# Designing a minibinder against a DUF2188 protein

The target is a bacterial DUF2188 domain-containing protein.

Target sequence: MASQFEEGSCVKAVTVCSVRWSPPVWIASCEDGSFAQSRHPTREEAIWAARQHAHKCRPSVVRIYREDGSVEIEHPYRVSAVF

Starting binder, the first template: GPIPFARYNFPVKGKPRYANIFLDLDNDKAIIRTFDKNDNFLSESIEPLILKDGGKYGEVHVDYKDFKKTHYLRFDPFDLQPFIARIIFIEKNQ

Modelled complex:
Amino acid sequence: MASQFEEGSCVKAVTVCSVRWSPPVWIASCEDGSFAQSRHPTREEAIWAARQHAHKCRPSVVRIYREDGSVEIEHPYRVSAVF
Amino acid sequence: GPIPFARYNFPVKGKPRYANIFLDLDNDKAIIRTFDKNDNFLSESIEPLILKDGGKYGEVHVDYKDFKKTHYLRFDPFDLQPFIARIIFIEKNQ
């Protein structure tokens, strides 16, 4: 995780998975292109899809945009100790 | 130790610009640290983490004068990585 959210031993490059408003739908996508972007009628469904992708691409972050294109919130997904 | 949960970016220009949110699950607290546009630390607040549905997820109620937003935390039962966060921003009486 390149973000300041990581516990402090090592910073790794992180995959960004984004949730964006593209009216009339919400789009979930990940920057690594590992799977096709998906369209969702609600923001919460798009967040769910982005989370599932982020889990596969750890370390990662889910970046959620407002309708105006600004970043509202980012959720880090660090490398899990549980396998 | 407290775990990182989210970075929230305030929608209105000014101070602060963003908040980093950490969870202290051992003490049922959320730690919110705010920063300006130059990443200078501005403030820290410690808020109750309100557990719901038998402890399956938590909520944090954070009062910031610049918004009225509901946010709460949702814990993955097998992975402490948050899935959906809810922090309720309640307008303060001025």

All structures here are computed, and each outcome comes from evaluating a predicted interface rather than from measurement.

## Step 1: F5A and A6T

Mutating the binder with F5A and A6T is computed to be unfavorable. In the template's first strand, F5 rests against target H75 and A6 against target I73, whereas the variant has no reliable placement. Losing the aromatic ring may remove useful packing, although threonine could also fit poorly.

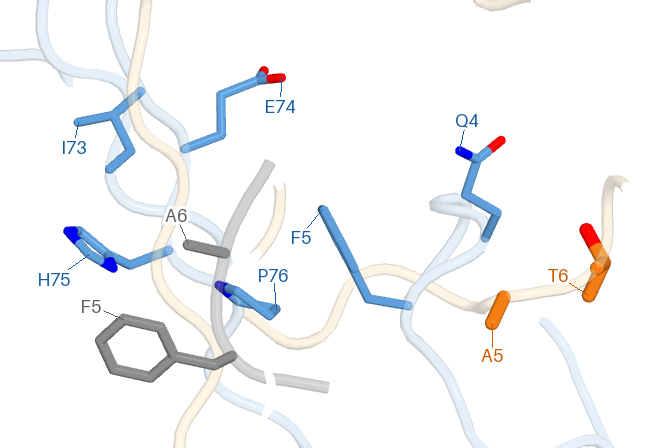
F5A and A6T on the template's pose near target I73 and H75, with old side chains gray, new ones orange and target residues blue. Here and below, any dashes link polar atoms that lie close in one sampled model; the text counts only contacts that most of the models share.

## Step 2: P2Y, P11E and D79S

The loop mutations P2Y, P11E and D79S are computed to be unfavorable. Binder P2 has no consistent partner, but P11 lies against target R66 and D79 forms a salt bridge with target R58. Serine cannot supply that charge, one possible reason why no dependable complex emerges.

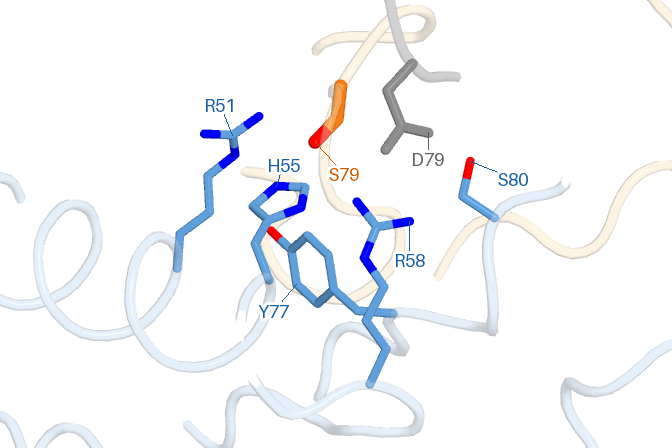
D79S on the template's pose near target R51, H55 and R58.

## Step 3: F10G and F35Y

Together, F10G and F35Y are computed to be unfavorable. Binder F10 only grazes target R66, and F35, in the third strand, makes no lasting contact. These contacts do not explain why the variant's placement becomes uncertain, though glycine may loosen the loop after the first strand.

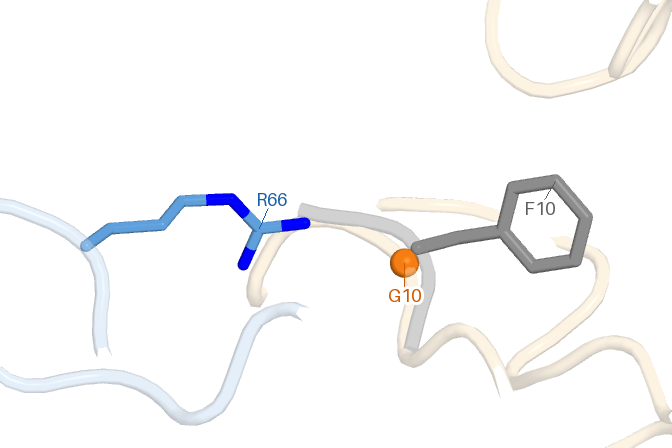
F10G beside target R66.

## Step 4: A6L, N9D and Y18D

The computed effect of A6L, N9D and Y18D is unfavorable. Binder N9 uses its backbone to hydrogen-bond with target R66 and E72, and also touches target V71. Binder A6 meets target I73, while Y18, in the second strand, has no regular partner. The variant lacks a clear pose, perhaps because aspartate brings negative charge near target E72 or leucine crowds target I73.

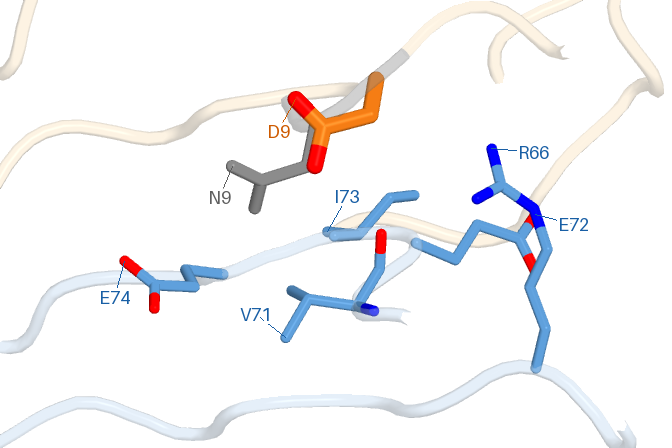
N9D near target R66, V71 and E72.

## Step 5: A6S and Q81W

A6S with Q81W is computed to be unfavorable. Serine adds polarity where binder A6 meets the nonpolar target I73, and tryptophan adds bulk at an eighth-strand site with no sustained contact. Either could underlie the failure to dock convincingly.

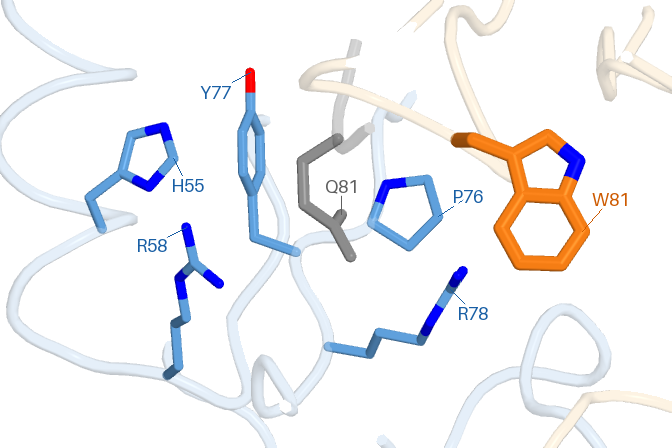
Q81W on the template's pose near target H55, R58 and Y77.

## Step 6: D79E and P82Y

D79E with P82Y is computed to be favorable, and this variant becomes the template. The binder repositions, and its loop acid at position 79 trades a salt bridge with target R58 for one with target R51. Glutamate's extra methylene plausibly helps it reach these arginines. Binder position 82, in the eighth strand, has no consistent contact before or after, but may contribute indirectly.

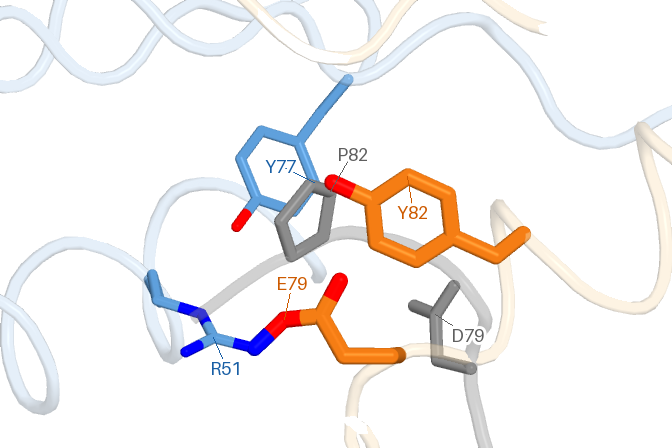
D79E and P82Y with target R51 and Y77, the old binder superimposed on the new pose.

## Step 7: I3Q, F5P and R74A

I3Q, F5P and R74A are computed to be strongly unfavorable. Binder F5 both packs against target H75 and hydrogen-bonds to it through the backbone. Proline lacks an amide hydrogen and tends to disrupt strands, which may explain the absence of a reliable pose. The other mutations replace binder I3, a loop residue brushing target R78, and R74, a seventh-strand residue lying on target W48.

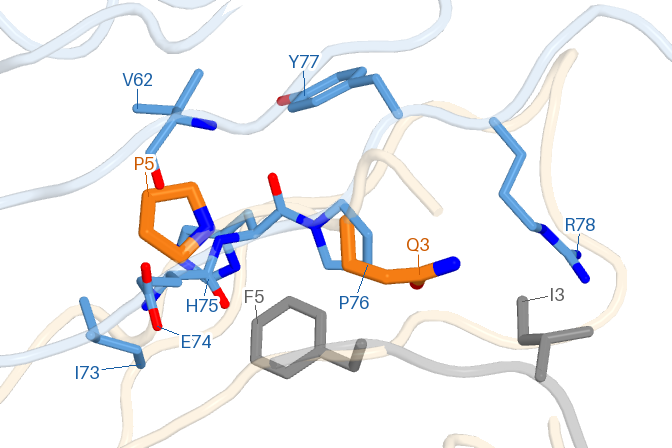
F5P and I3Q on the template's pose near target H75, P76 and R78.

## Step 8: R7A, R74K and A85I

Combining R7A, R74K and A85I is computed to be strongly unfavorable. Binder R7 pairs its backbone with target E74, binder R74 leans on target W48, and binder A85, in the eighth strand, has no steady partner. Alanine can make the same backbone bond, so that contact alone does not explain the variant's uncertain placement.

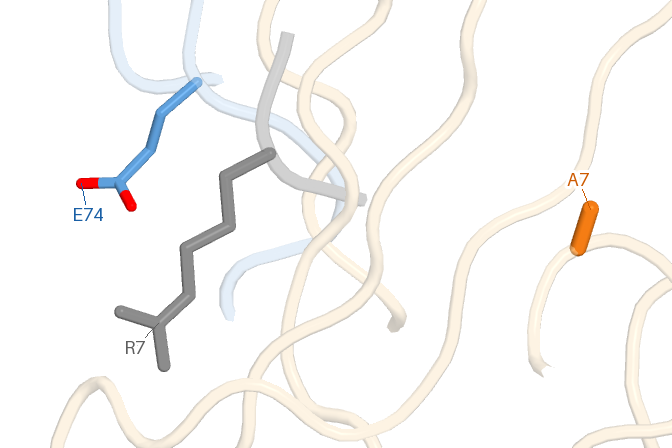
R7A on the template's pose beside target E74.

## Step 9: R7K and Y8L

The adjacent mutations R7K and Y8L are computed to be highly unfavorable, leaving no trustworthy pose. Lysine preserves the positive charge beside target E74. Leucine removes the aromatic ring with which binder Y8 covers target E72 and I73, making it the likelier cause, although the effects are not separated.

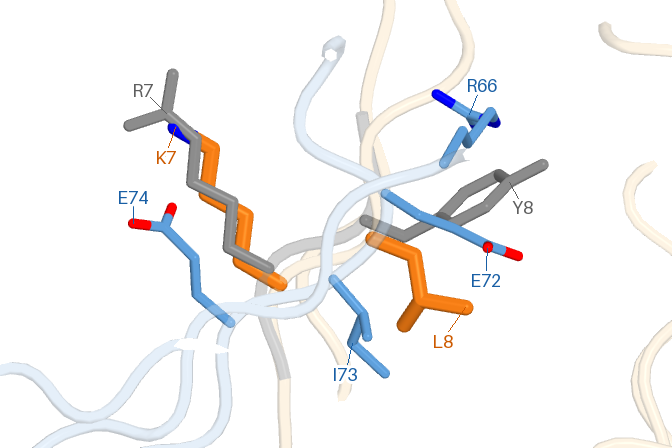
R7K and Y8L near target E72, I73 and E74.

## Step 10: F10K and P11T

For F10K and P11T, the computed result is strongly unfavorable. Both original residues only skim target R66, yet the variant finds no convincing placement. Lysine may repel that arginine, or losing proline may relax a useful loop shape.

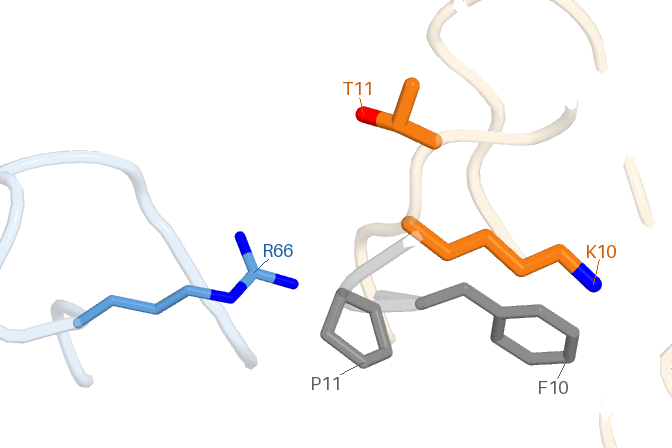
F10K and P11T beside target R66.

## Step 11: D76H and E79W

D76H and E79W are computed to be unfavorable. Binder D76, in the seventh strand, sits against target W48, and binder E79 pairs with target R51. The binder moves, and neither replacement holds a contact, suggesting that acids suit this partly basic helix better than these rings do.

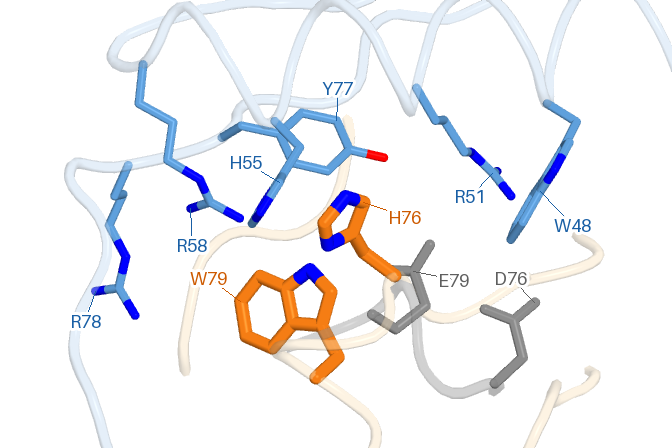
E79W and D76H near target W48, R51 and R58.

## Step 12: R7M, F78R and F89V

The set R7M, F78R and F89V is computed to be strongly unfavorable, with no dependable complex. Methionine removes a positive charge near target E74, while arginine replaces binder F78, a loop residue touching target Q52, and may be repelled by nearby target arginines. Binder F89, in the eighth strand, has no lasting contact to lose.

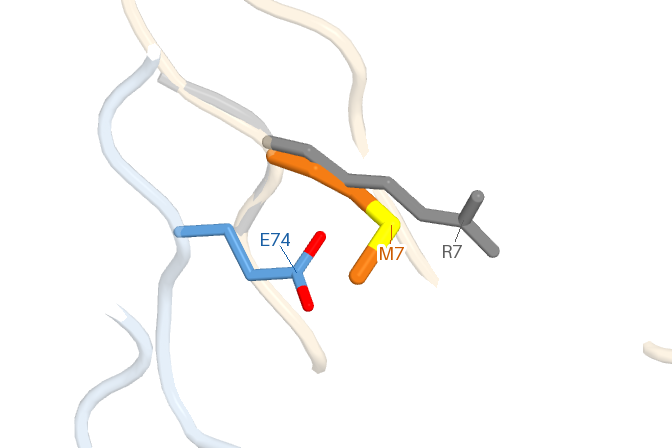
R7M beside target E74.

## Step 13: R7K and I87S

R7K with I87S is computed to be strongly favorable, and both mutations enter the template. Binder K7 keeps the backbone bond to target E74 and adds a salt bridge with it. Binder N9 gains packing with target V71, and binder D76 gains packing and a hydrogen bond with target Y77. Meanwhile, binder Y8 releases target I73, and binder R74 releases target W48.

The salt bridge plausibly helps, but I87S may act indirectly, even though this eighth-strand site has no regular contact in either form. The result also points toward Y8L as the liability in step 9.

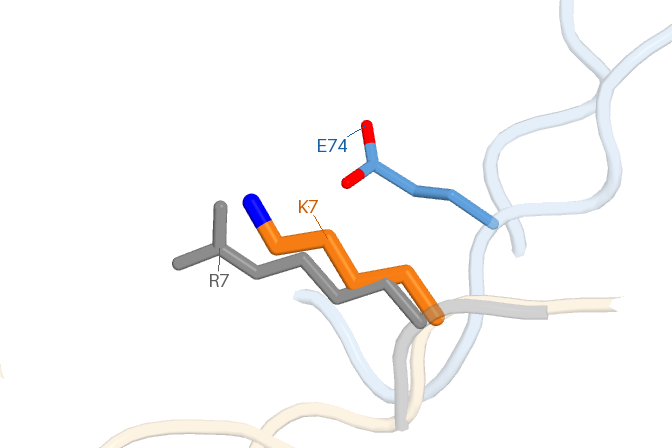
R7K beside target E74.

## Step 14: F5L and E79M

F5L and E79M are computed to be strongly unfavorable. Leucine merely brushes target H75 and P76, giving up phenylalanine's packing and backbone bond with H75. Binder E79, which in this template pairs with target R58 and touches target Y77, becomes a methionine without a stable partner. As the pose changes, binder D76 leaves target Y77 and binder F78 leaves target W48, so the disturbance appears to spread.

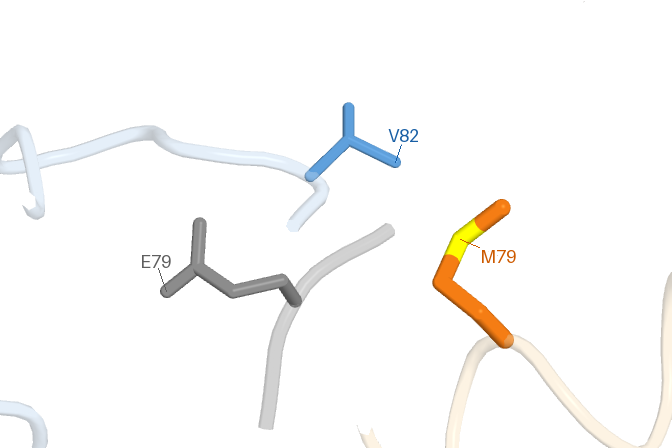
E79M with target V82, the old binder superimposed on the new pose.

## Step 15: K7N and F83L

The computed effect of K7N and F83L is highly unfavorable. Asparagine retains the backbone bond to target E74 but loses the salt bridge. Binder position 83, in the eighth strand, has no consistent contact either way. The binder resettles, regaining packing with target I73 and W48 while its D76 loses contacts with target R51 and Y77. Either the lost charge or altered packing within the binder could be responsible.

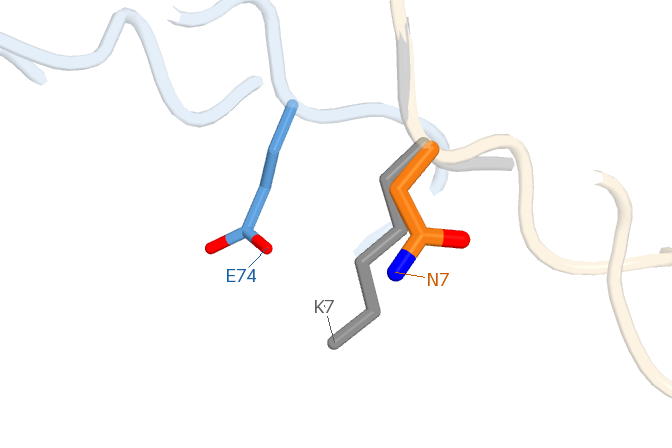
K7N beside target E74.

## Step 16: P11Y and E79V

Introducing P11Y and E79V is computed to be strongly unfavorable. Tyrosine replaces the compact proline resting on target R66, and valine cannot reproduce glutamate's salt bridge with target R58. Both changes may contribute to the lack of a credible pose.

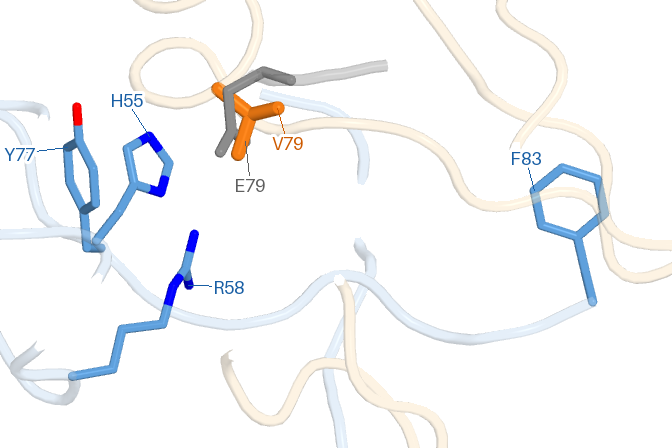
E79V near target H55, R58 and Y77.

## Step 17: F78I and E79D

F78I and E79D are computed to be strongly unfavorable. Binder F78 spreads across target W48, Q52 and H55, with a backbone hydrogen bond to target R58. Isoleucine keeps only the H55 contact. Aspartate at binder position 79 holds no steady contact despite its charge, suggesting that reach matters. New packing between binder D76 and target W48 does not compensate.

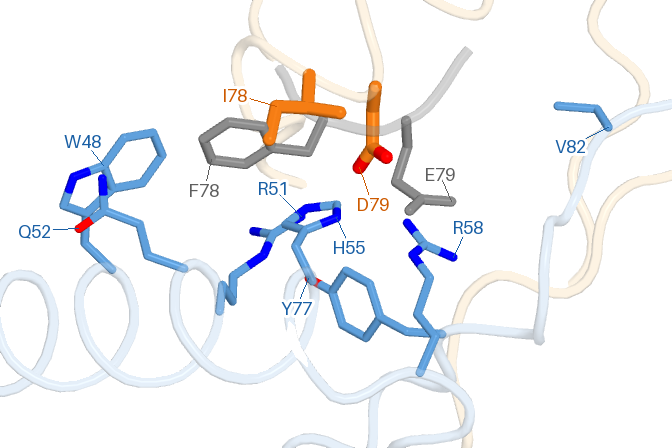
F78I and E79D near target W48, Q52, H55 and R58.

## Step 18: F78M and L80Y

F78M paired with L80Y is computed to be highly unfavorable. Methionine retains none of binder F78's contacts, and tyrosine loses the packing of binder L80, in the eighth strand, against target F83. The binder shifts, and its K7 loses the salt bridge to target E74, suggesting that this region also helps position the first strand.

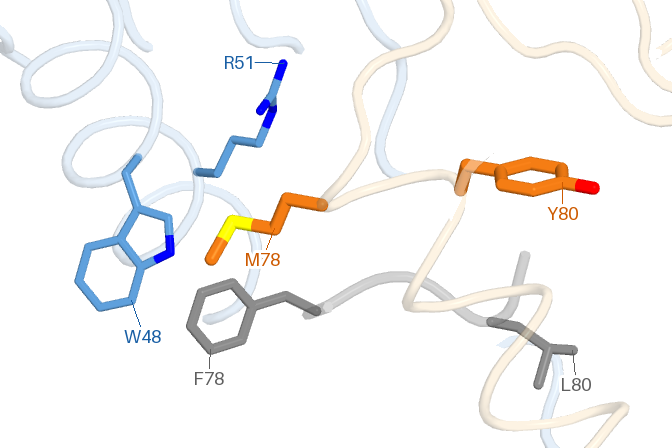
F78M and L80Y with target W48 and R51, the old binder superimposed on the new pose.

## Step 19: K7Q, N9I and K69M

K7Q, N9I and K69M are computed to be favorable, giving a new template. Binder I9 preserves asparagine's backbone bonds and packs against target E72 as well as V71. Binder Q7 keeps the backbone bond to target E74 without the salt bridge, and M69, in the seventh strand, gives up lysine's salt bridge to target E72. In the adjusted pose, binder I3 meets target P76 and R78, and binder A6 moves from target I73 to H75.

Isoleucine's strand preference and nonpolar surface may outweigh the lost charge pairs, though no mutation is tested alone. A positive charge at binder position 7 appears dispensable, so its loss is an incomplete explanation for step 15.

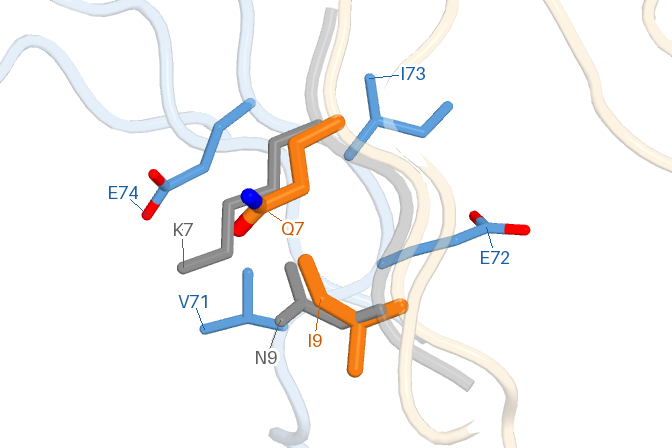
N9I and K7Q along target V71, E72, I73 and E74.

## What the target asks of a binder

The best design is the template from step 19: GPIPFAQYIFPVKGKPRYANIFLDLDNDKAIIRTFDKNDNFLSESIEPLILKDGGKYGEVHVDYKDFKMTHYLRFDPFELQYFIARSIFIEKNQ

It carries R7Q, N9I, K69M, D79E, P82Y and I87S, which together are computed to be strongly favorable relative to the start, and its interface is predicted with confidence.

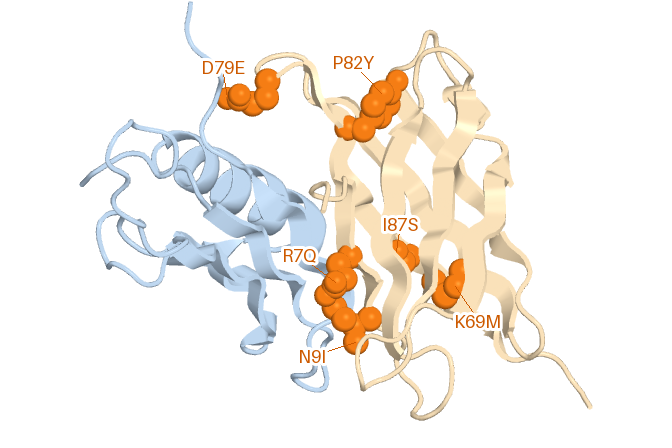
The final complex, with the target pale blue, the binder pale orange and side chains that differ from the start as orange spheres.

The predictions favor a binder strand running along target residues 71 to 75, secured by backbone hydrogen bonds from binder positions 5, 7 and 9. The preferred designs keep aromatic rings at position 5, against target H75, and position 8, against target E72 and I73, with a small alanine at 6. Lysine or glutamine can serve at 7, depending on accompanying mutations, and isoleucine fits at 9. Flanking the strand, binder I3 covers target P76 and R78, and binder P11 rests on target R66.

Around the target's helix, the predictions favor complementary charges beside nonpolar packing. Binder R74 pairs with target E44, binder D76 with target R51, and binder E79 with target R58, where the longer acid appears preferable. Binder F83 nestles among target I47, W48, R51 and H75. Binder I84 packs against target I73 and H75, adding a backbone bond to the latter, and binder A85 touches target E44.

The computed outcomes argue against proline in the pairing strand, removing the rings at binder positions 5 and 8, altering the loop at 10 and 11, or shortening or neutralizing E79. They also favor retaining binder F78, although it is not among the final contacts. Because every step combines mutations, these preferences remain inferences about what supports predicted binding.